The binder, a nanobody, covers one face of a helical hairpin: the sides of two packed helices and part of the loop that joins them. This surface is rich in charge, with lysines, arginines, glutamates and aspartates lying close together, and only a few small greasy patches break it up. The target is a DUF465 domain-containing protein from Alphaproteobacteria. Every structure and binding effect described here is computed, and none has been measured.

Target sequence: MFILSCVCNKKKNGGFNMNIEAHLATLQKKHDDLEEALRHEEARPLPDEAKLHQIKHEKLKIKEEMESFKK

Starting nanobody sequence: QVQLQESGGGLVQAGGSLRLSCTASGRTFSIKAMGWFRQAPGKEREFVATVLWAFGIPDYADSVKGRFTISRDNAKNTVYLQMNSLKPEDTAVYYCAAAEGVDYRGAEGVDYWGQGTQVTVSS

Predicted starting complex, target first:
């Protein structure tokens, strides 16, 4: 099964739009991966506080970036 | 579907340093974490360090914190382990490891292994 490369672009106006949907999908996947990592670490008998902090920090950065495209 | 190639092992005196490299090839898009385990003679393979690939967030075994640093180069699909202040008890075969999930601290969570590289620390 090929990815149907609908060659294109839905609209030619605004080259900015050409990558927004793909970028948002990438950000959503990163967010989901961070959620999985967070839940796994929280479930450990002795969670690593520094790792939890780093994961939560990255999640916030991803959420803020995703929100910047809503306006 | 993923192949891991390690390099950088060798013999070093206590207090010395080594840098290991591991390059992933193949269908690497599914990998969420890469890192290192080690196995000393007569012991089980144990977690050393890993990095969440997309984010660079490291995780270390307590026995190596402060002495070892893991890093990654996304463009080369490569992780590095800088091992400083080496001790004789660091002597082991070091295995590159890659995981498609987040349960990477146990060997059971590792999906792909390298062939291993020997690190020997003499006193």
């Amino acid at each position: 099964m090929f990815i149907l490369s609908c060659v294109c672009n839905k609209k030619k106006n605004g080259g900015f739009n050409m990558n927004i949907e793909a970028h948002l999908a990438t950000l959503q996947k990163k967010h989901d991966d961070l959620e999985e990592a967070l839940r796994h670490e929280e479930a450990r008998p002795l969670p690593d506080e520094a790792k939890l902090h780093q994961i939560k920090h990255e999640k916030l950065k991803i959420k803020e970036e995703m929100e910047s495209f809503k306006k | 579907q993923v192949q891991l190639q390690e390099s950088g092992g060798g013999l070093v005196q206590a207090g010395g340093s080594l840098r290991l490299s591991c390059t992933a090839s193949g269908r690497t898009f599914s990998i969420k974490a890469m890192g290192w385990f080690r196995q000393a003679p007569g012991k089980e393979r144990e977690f050393v360090a890993t990095v969440l690939w997309a984010f660079g967030i490291p995780d270390y075994a307590d026995s190596v914190k402060g002495r070892f640093t893991i890093s990654r180069d996304n463009a080369k699909n490569t992780v590095y382990l800088q091992m400083n202040s080496l001790k004789p008890e660091d002597t082991a075969v070091y295995y590159c490891a890659a995981a498609e999930g987040v349960d990477y601290r146990g060997a059971e969570g590792v999906d792909y292994w390298g062939q291993g590289t020997q690190v020997t620390v003499s006193s």

Residues are numbered sequentially along each chain, so the nanobody numbers do not follow an antibody scheme. In the starting model, binder K32 in CDR1 packs against target D33 and forms salt bridges with target D33 and E36. In CDR2, F55 lies on target K30 and L34, I57 packs against target Q54, I55 and E58, and D59 pairs with target K51. Framework residue K65 forms a salt bridge with target D48. In CDR3, V102 rests on target E36, A37 and H40, D103 and Y104 hydrogen-bond to target H40 and K51 respectively, and R105 packs on target R44 despite their matching charge. This design is the first parent.

The first variant is F55L/Y104S. In the parent, F55 covers target K30 and L34, while Y104 hydrogen-bonds to target K51. The result is a large predicted loss, and the parent stays. The model no longer places either new side chain reliably, so their contacts cannot be read. Leucine keeps the greasy character of position 55 but gives up the aromatic ring, which may matter here, though the serine could be equally to blame.

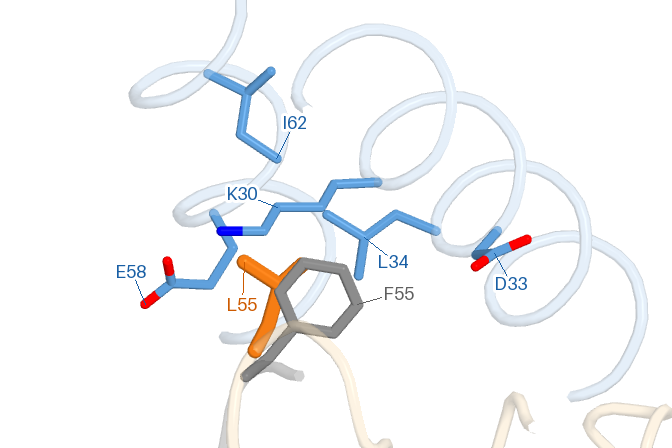
F55L at the interface, with the old side chain in gray, the new one in orange and target residues K30, D33, L34, E58 and I62 in blue. Only one of the repeated predictions is pictured each time, with dashes for its possible hydrogen bonds; a bond that most other predictions lack is treated as absent in the text.

F55Y/Y104R changes the same two positions. F55 again starts on target K30 and L34, and Y104 on target K51. The variant is a far poorer predicted binder, so neither substitution is kept. No dependable placement emerges for Y55 or R104. One plausible factor is charge, since R104 brings a positive group towards a lysine; the pair is not separated, however, and the tyrosine may contribute.

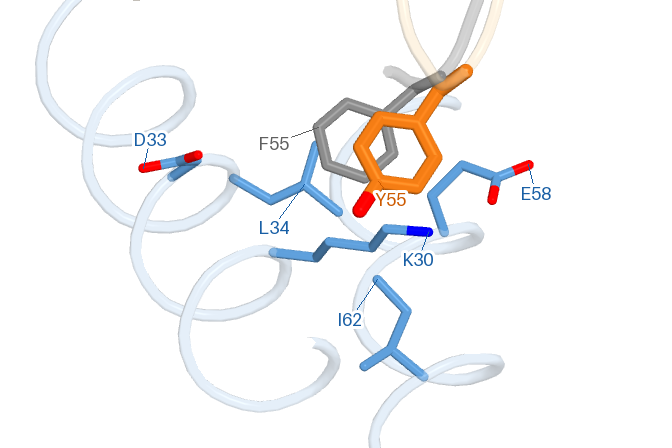
F55Y beside target residues K30, D33, L34, E58 and I62.

Y104D/R105D puts two acids side by side in CDR3. Y104 holds its hydrogen bond to target K51, and R105 packs on target R44 with its like charge close by. On paper, an acid could suit either basic neighbor. The modelled interaction nevertheless becomes much weaker, and the parent is unchanged. Where the new aspartates would sit is uncertain, so the contacts do not explain the result. Aspartate is much shorter than either residue it replaces, which may cost reach.

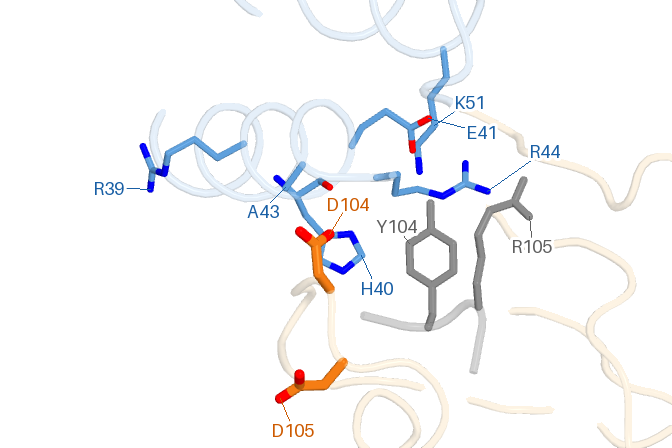
Y104D/R105D laid onto the parent's pose, near target residues R39, H40, E41, A43, R44 and K51.

F55E/D59E/R105D alters three contact positions. F55 packs on target K30 and L34. D59 pairs with target K51 but also sits near target E41 and D48, which share its negative charge. R105 packs on target R44. This variant ranks far worse by prediction and is set aside. The model gives no trustworthy position for any of the three new acids. A charged glutamate is likely a poor partner for L34, even with K30 nearby, but the three effects cannot be told apart.

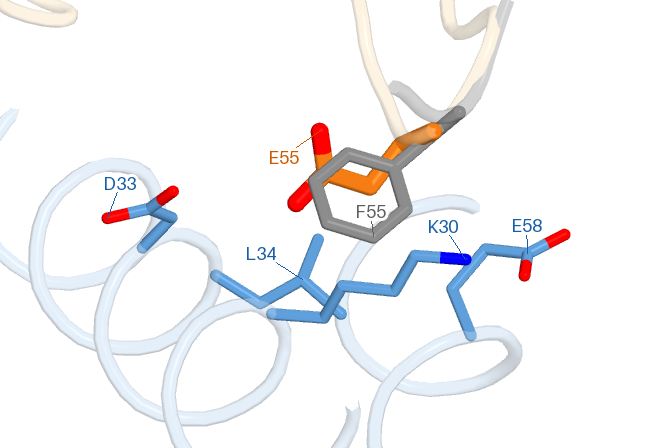
F55E laid onto the parent's pose, near target residues K30, D33, L34 and E58.

F55Y/I57L stays within the greasy part of CDR2. F55 sits on target K30 and L34, and I57 packs against target Q54, I55 and E58. Both substitutions are conservative in size, yet the predicted loss is large and the parent remains. Neither new side chain is confidently placed. Tyrosine adds a polar hydroxyl and leucine branches differently from isoleucine; either change could disturb a close fit, and the model does not show which one does.

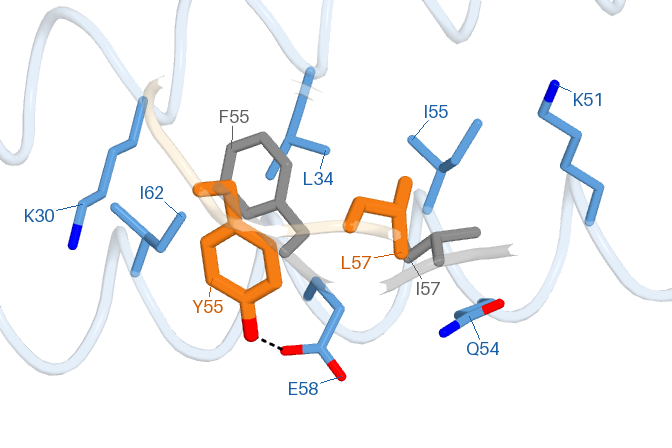
F55Y/I57L near target residues K30, L34, K51, Q54, I55, E58 and I62.

In D59Y/Y104R, both parent residues engage target K51: D59 through a salt bridge and packing, Y104 through a hydrogen bond. D59 also lies close to the acidic target residues E41 and D48. The variant is a much poorer predicted binder, and the parent carries on. Its new contacts cannot be assigned with any confidence. The likeliest reason is that the pair removes a negative charge and adds a positive one beside a lysine.

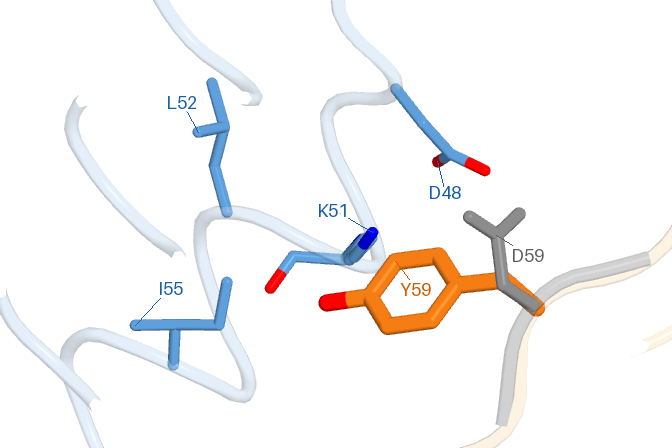
D59Y laid onto the parent's pose, near target residues D48, K51, L52 and I55.

F55T/D59A/D103Y reaches across two loops. F55 covers target K30 and L34, D59 pairs with target K51, and D103 both packs on and hydrogen-bonds to target H40. The modelled interaction gets far weaker, so all three substitutions are dropped. The interface is not resolved well enough to say what replaces the lost contacts. Threonine is smaller and more polar than phenylalanine and probably covers L34 less well, but the variant does not isolate that effect from the other two.

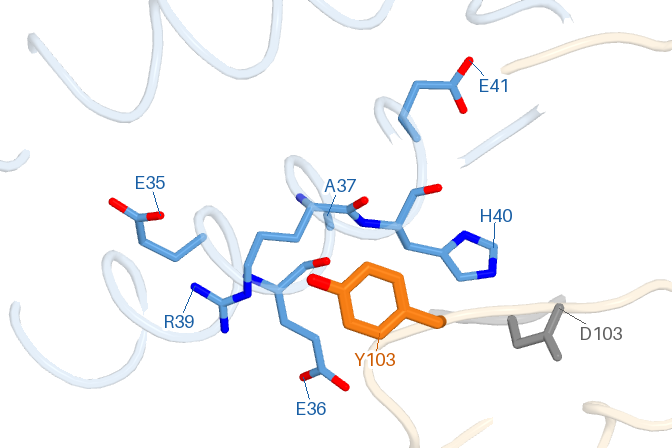
D103Y laid onto the parent's pose, near target residues E35, E36, A37, R39, H40 and E41.

D59Q/D103H replaces two acids with uncharged or weakly basic groups. D59 has its salt bridge to target K51, with target E41 and D48 nearby, and D103 has its hydrogen bond to target H40. A large predicted loss follows, and the parent keeps its place. Neither Q59 nor H103 settles into a reliable position. Glutamine can still hydrogen-bond but cannot form a salt bridge with K51, which may account for part of the loss; the histidine may account for the rest.

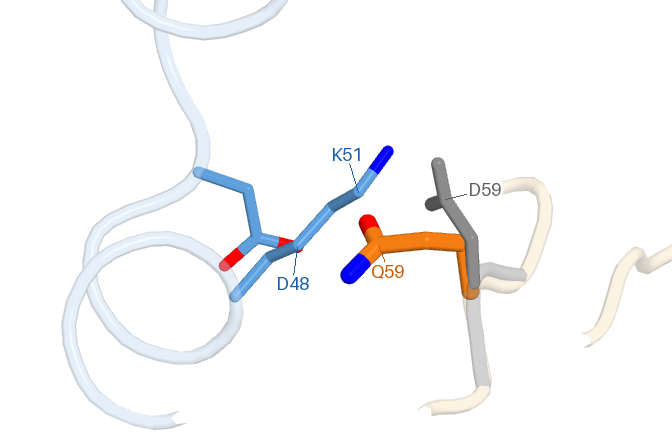
D59Q laid onto the parent's pose, near target residues D48 and K51.

K32R/D59A combines a change that keeps charge with one that removes it. K32 packs on target D33 and pairs with D33 and E36. D59 pairs with target K51 while lying near target E41 and D48. This time there is a predicted gain, and K32R/D59A becomes the new parent. R32 keeps both salt bridges, whereas A59 only grazes target D48 and K51. Elsewhere, R105 gains a salt bridge to target E41, D103 comes near that same acid, and Y104 loses its hydrogen bond to K51. Arginine can spread its interactions over two acids, which may help, but the gain belongs to the pair.

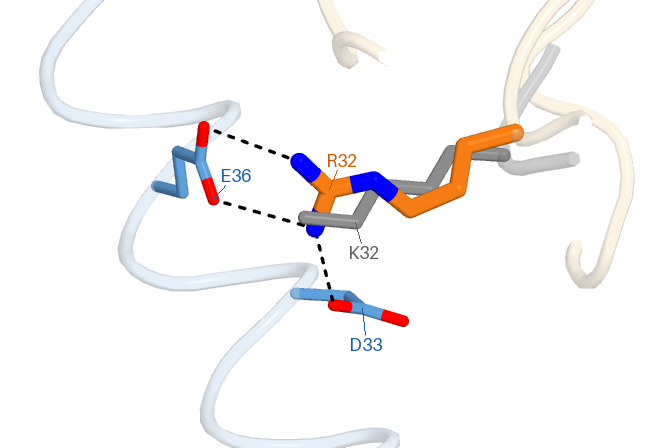
K32R beside target residues D33 and E36.

A33T/A54V/D103E is built on that parent. A33 and A54 make no steady contact with the target, while D103 packs on target H40 and sits near the like-charged E41. The variant is a better predicted binder, and all three substitutions are carried forward. V54 now packs on target K30, and T33 still touches nothing steadily. E103 keeps its packing on H40 and adds a salt bridge to target K51. The longer glutamate probably makes that reach possible, although V54 may also contribute.

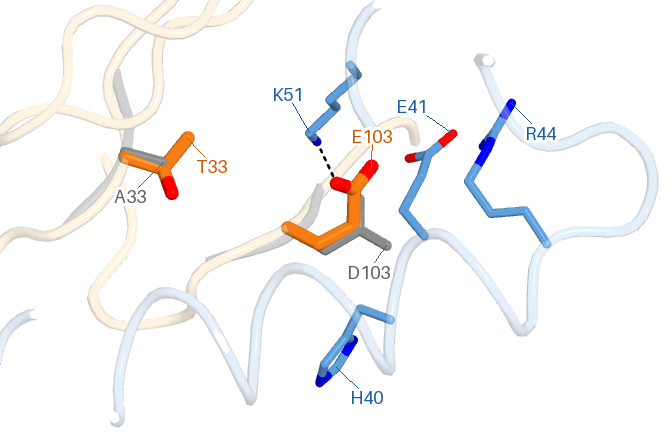
A33T and D103E near target residues H40, E41, R44 and K51.

L52Y/P58L concerns two CDR2 residues at the edge of the contact area. L52 lightly touches target L34 and A37, and P58 does the same with target K51 and Q54. The variant ranks far worse by prediction, leaving the parent as it was. The model loses a clear view of both side chains. Tyrosine is bulkier than leucine and may crowd the small A37, but P58L could also be responsible.

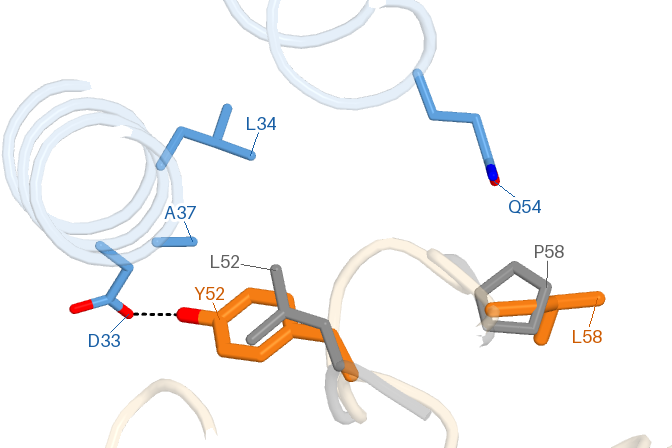
L52Y/P58L near target residues D33, L34, A37 and Q54.

I57V/R105Y trims one greasy contact and removes one charge. I57 packs on target Q54 and I55. R105 forms a salt bridge with target E41 and packs on target R44, with the positive charges of R44 and K51 close by. The predicted loss is large, and the parent stands. Here the contacts remain readable: V57 keeps Q54 but loses I55, and Y105 keeps its packing on R44 but has no salt bridge to E41. Loss of the positive charge is a reasonable explanation, with the smaller valine as a possible second cause.

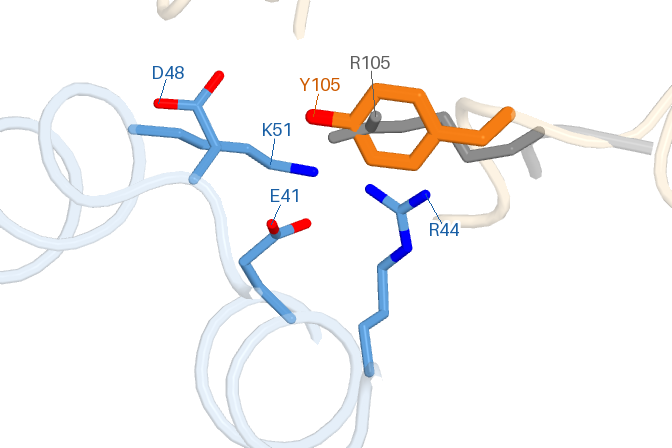
R105Y near target residues E41, R44, D48 and K51.

R32K/F55Y/V102I touches all three CDRs. R32 bridges to target D33 and E36, with the like-charged K29 nearby. F55 packs on target K30 and L34, and V102 on target E36, A37 and H40. The variant is a far poorer predicted binder, so the parent does not change. None of the three new side chains has a dependable position. Lysine preserves the charge at position 32, while tyrosine puts a polar group at position 55, as it does in two earlier losing variants. That makes F55Y a suspect rather than a proven cause.

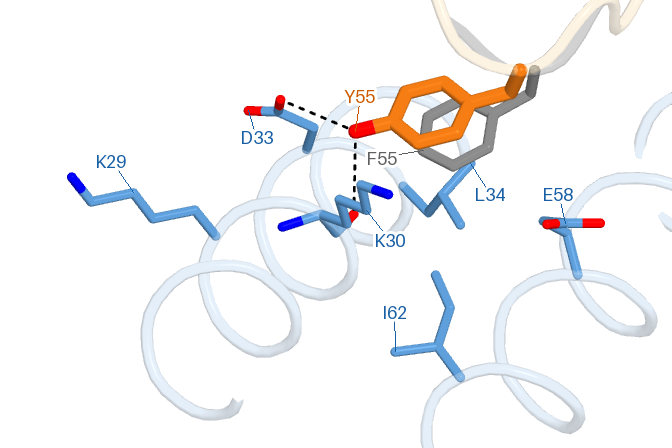
F55Y near target residues K29, K30, D33, L34, E58 and I62.

A59D/Y104M returns aspartate to position 59, where A59 barely reaches target K51. Y104 no longer has any steady target contact in this parent. The modelled interaction gets stronger, and both substitutions join the parent. D59 regains its packing and salt bridge with target K51, again with the acids E41 and D48 close by, while M104 touches nothing steadily. R32 now also packs on target D33. In exchange, E103 loses its salt bridge to K51 and R105 loses its salt bridge to E41. The restored opposite charge beside K51 probably helps, but the effect of Y104M is not isolated.

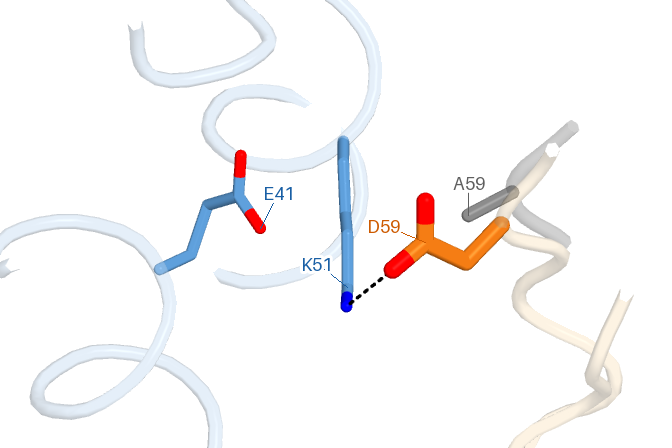
A59D near target residues E41 and K51.

I31M/A107E changes two residues, one in CDR1 and one in CDR3, that make no steady contact with the target. The prediction is essentially level with the parent, which is retained. Neither M31 nor E107 gains a steady contact. Distance from the target is the simplest explanation: even a new negative charge at position 107 has nothing close to act on.

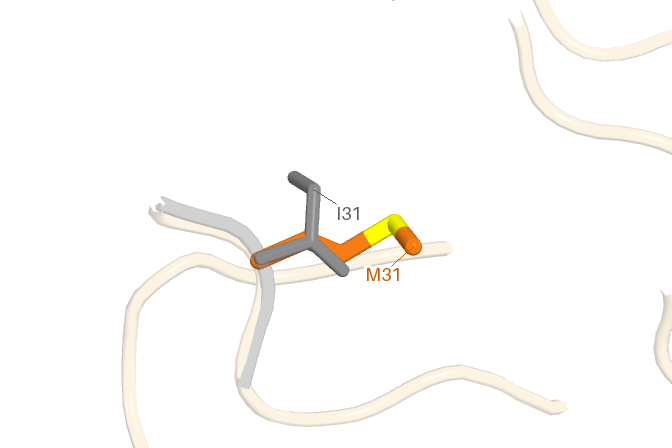
I31M, with no target residue close enough to be drawn.

V54S/V102I swaps one greasy residue for a small polar one and slightly enlarges another. V54 packs on target K30, and V102 on target E36 and A37. Predicted binding is about the same, so the parent is kept. S54 loses the contact with K30, I102 retains both of its contacts, and F55 additionally packs on target D33. The small patch under position 102 seems to accept either branched side chain, although two opposing effects could also cancel.

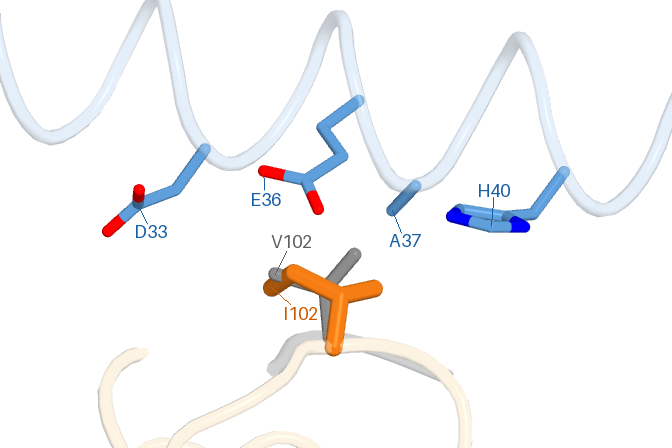
V102I near target residues D33, E36, A37 and H40.

I57V/P58A makes two neighboring CDR2 residues smaller. I57 packs on target Q54 and I55, while P58 lightly touches target K51 and Q54. The variant ranks worse by prediction, a plain loss rather than a large one, and the parent holds. V57 packs on K51 and Q54 but no longer on I55, and A58 keeps the same light contacts as proline. Valine's smaller side chain probably explains the lost greasy contact, though a stiffness effect from losing the proline cannot be excluded.

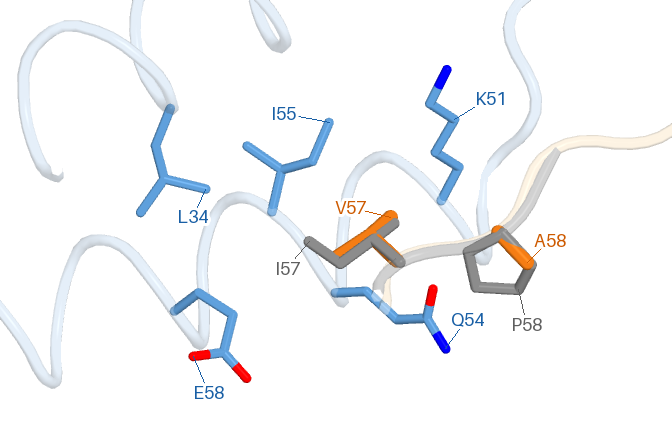
I57V/P58A near target residues L34, K51, Q54, I55 and E58.

The best design overall is therefore the parent established by A59D/Y104M. Relative to the starting nanobody it carries K32R, A33T, A54V, D103E and Y104M, with D59 back in its original form. It ranks far better than the start by prediction, and its modelled interface is held with moderate confidence.

Final nanobody sequence: QVQLQESGGGLVQAGGSLRLSCTASGRTFSIRTMGWFRQAPGKEREFVATVLWVFGIPDYADSVKGRFTISRDNAKNTVYLQMNSLKPEDTAVYYCAAAEGVEMRGAEGVDYWGQGTQVTVSS

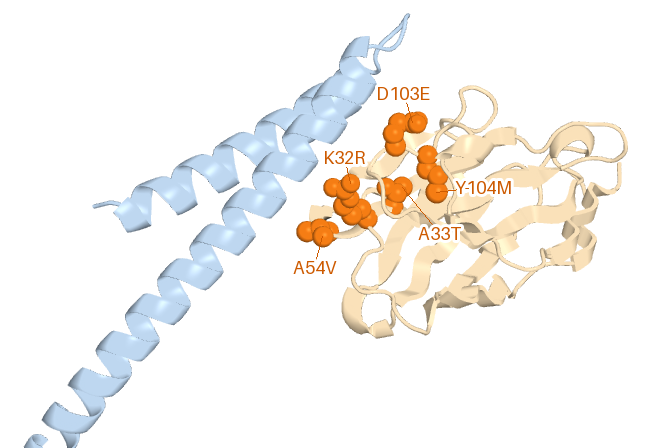
The whole final complex, with the target in pale blue, the binder in pale orange and the side chains that differ from the start as orange spheres.

The predictions favor a binder that matches this target's charges while filling its few greasy patches. Position 32 wants a positive side chain facing target D33 and E36; arginine appears in the gains, but its advantage over lysine is never isolated. Position 55 favors phenylalanine on target K30, L34 and, in the final model, I62. Leucine, tyrosine, glutamate and threonine all occur there only in losing variants, always with other substitutions. Position 57 favors isoleucine against Q54 and I55: both valine variants lose the I55 contact and rank worse, and leucine appears in a losing pair.

Around target K51, an acid at position 59 is the best-supported choice, specifically aspartate. Alanine is tolerated in one improving pair, so the salt bridge is helpful rather than clearly essential, while glutamate, glutamine and tyrosine appear only in losses. Position 103 also favors an acid, with glutamate in the final design packing on H40; tyrosine and histidine accompany losses. At position 105, arginine is the safer choice beside R44 and near E41, since aspartate and tyrosine both accompany large losses. K65, never varied, supplies a salt bridge to D48.

Position 102 suits a compact branched greasy residue over E36 and A37, and valine and isoleucine may be interchangeable. Position 54 can add packing on K30 with valine, but serine comes out level when paired with V102I. Position 104 makes no steady contact in the final model, so methionine's value there remains unexplained; arginine, aspartate and serine occur only in losing combinations. What the predictions advise against is polar or charged replacement of F55, loss of the positive charge at position 105, and bulk at position 52, this last with doubt because L52Y is tried only alongside P58L.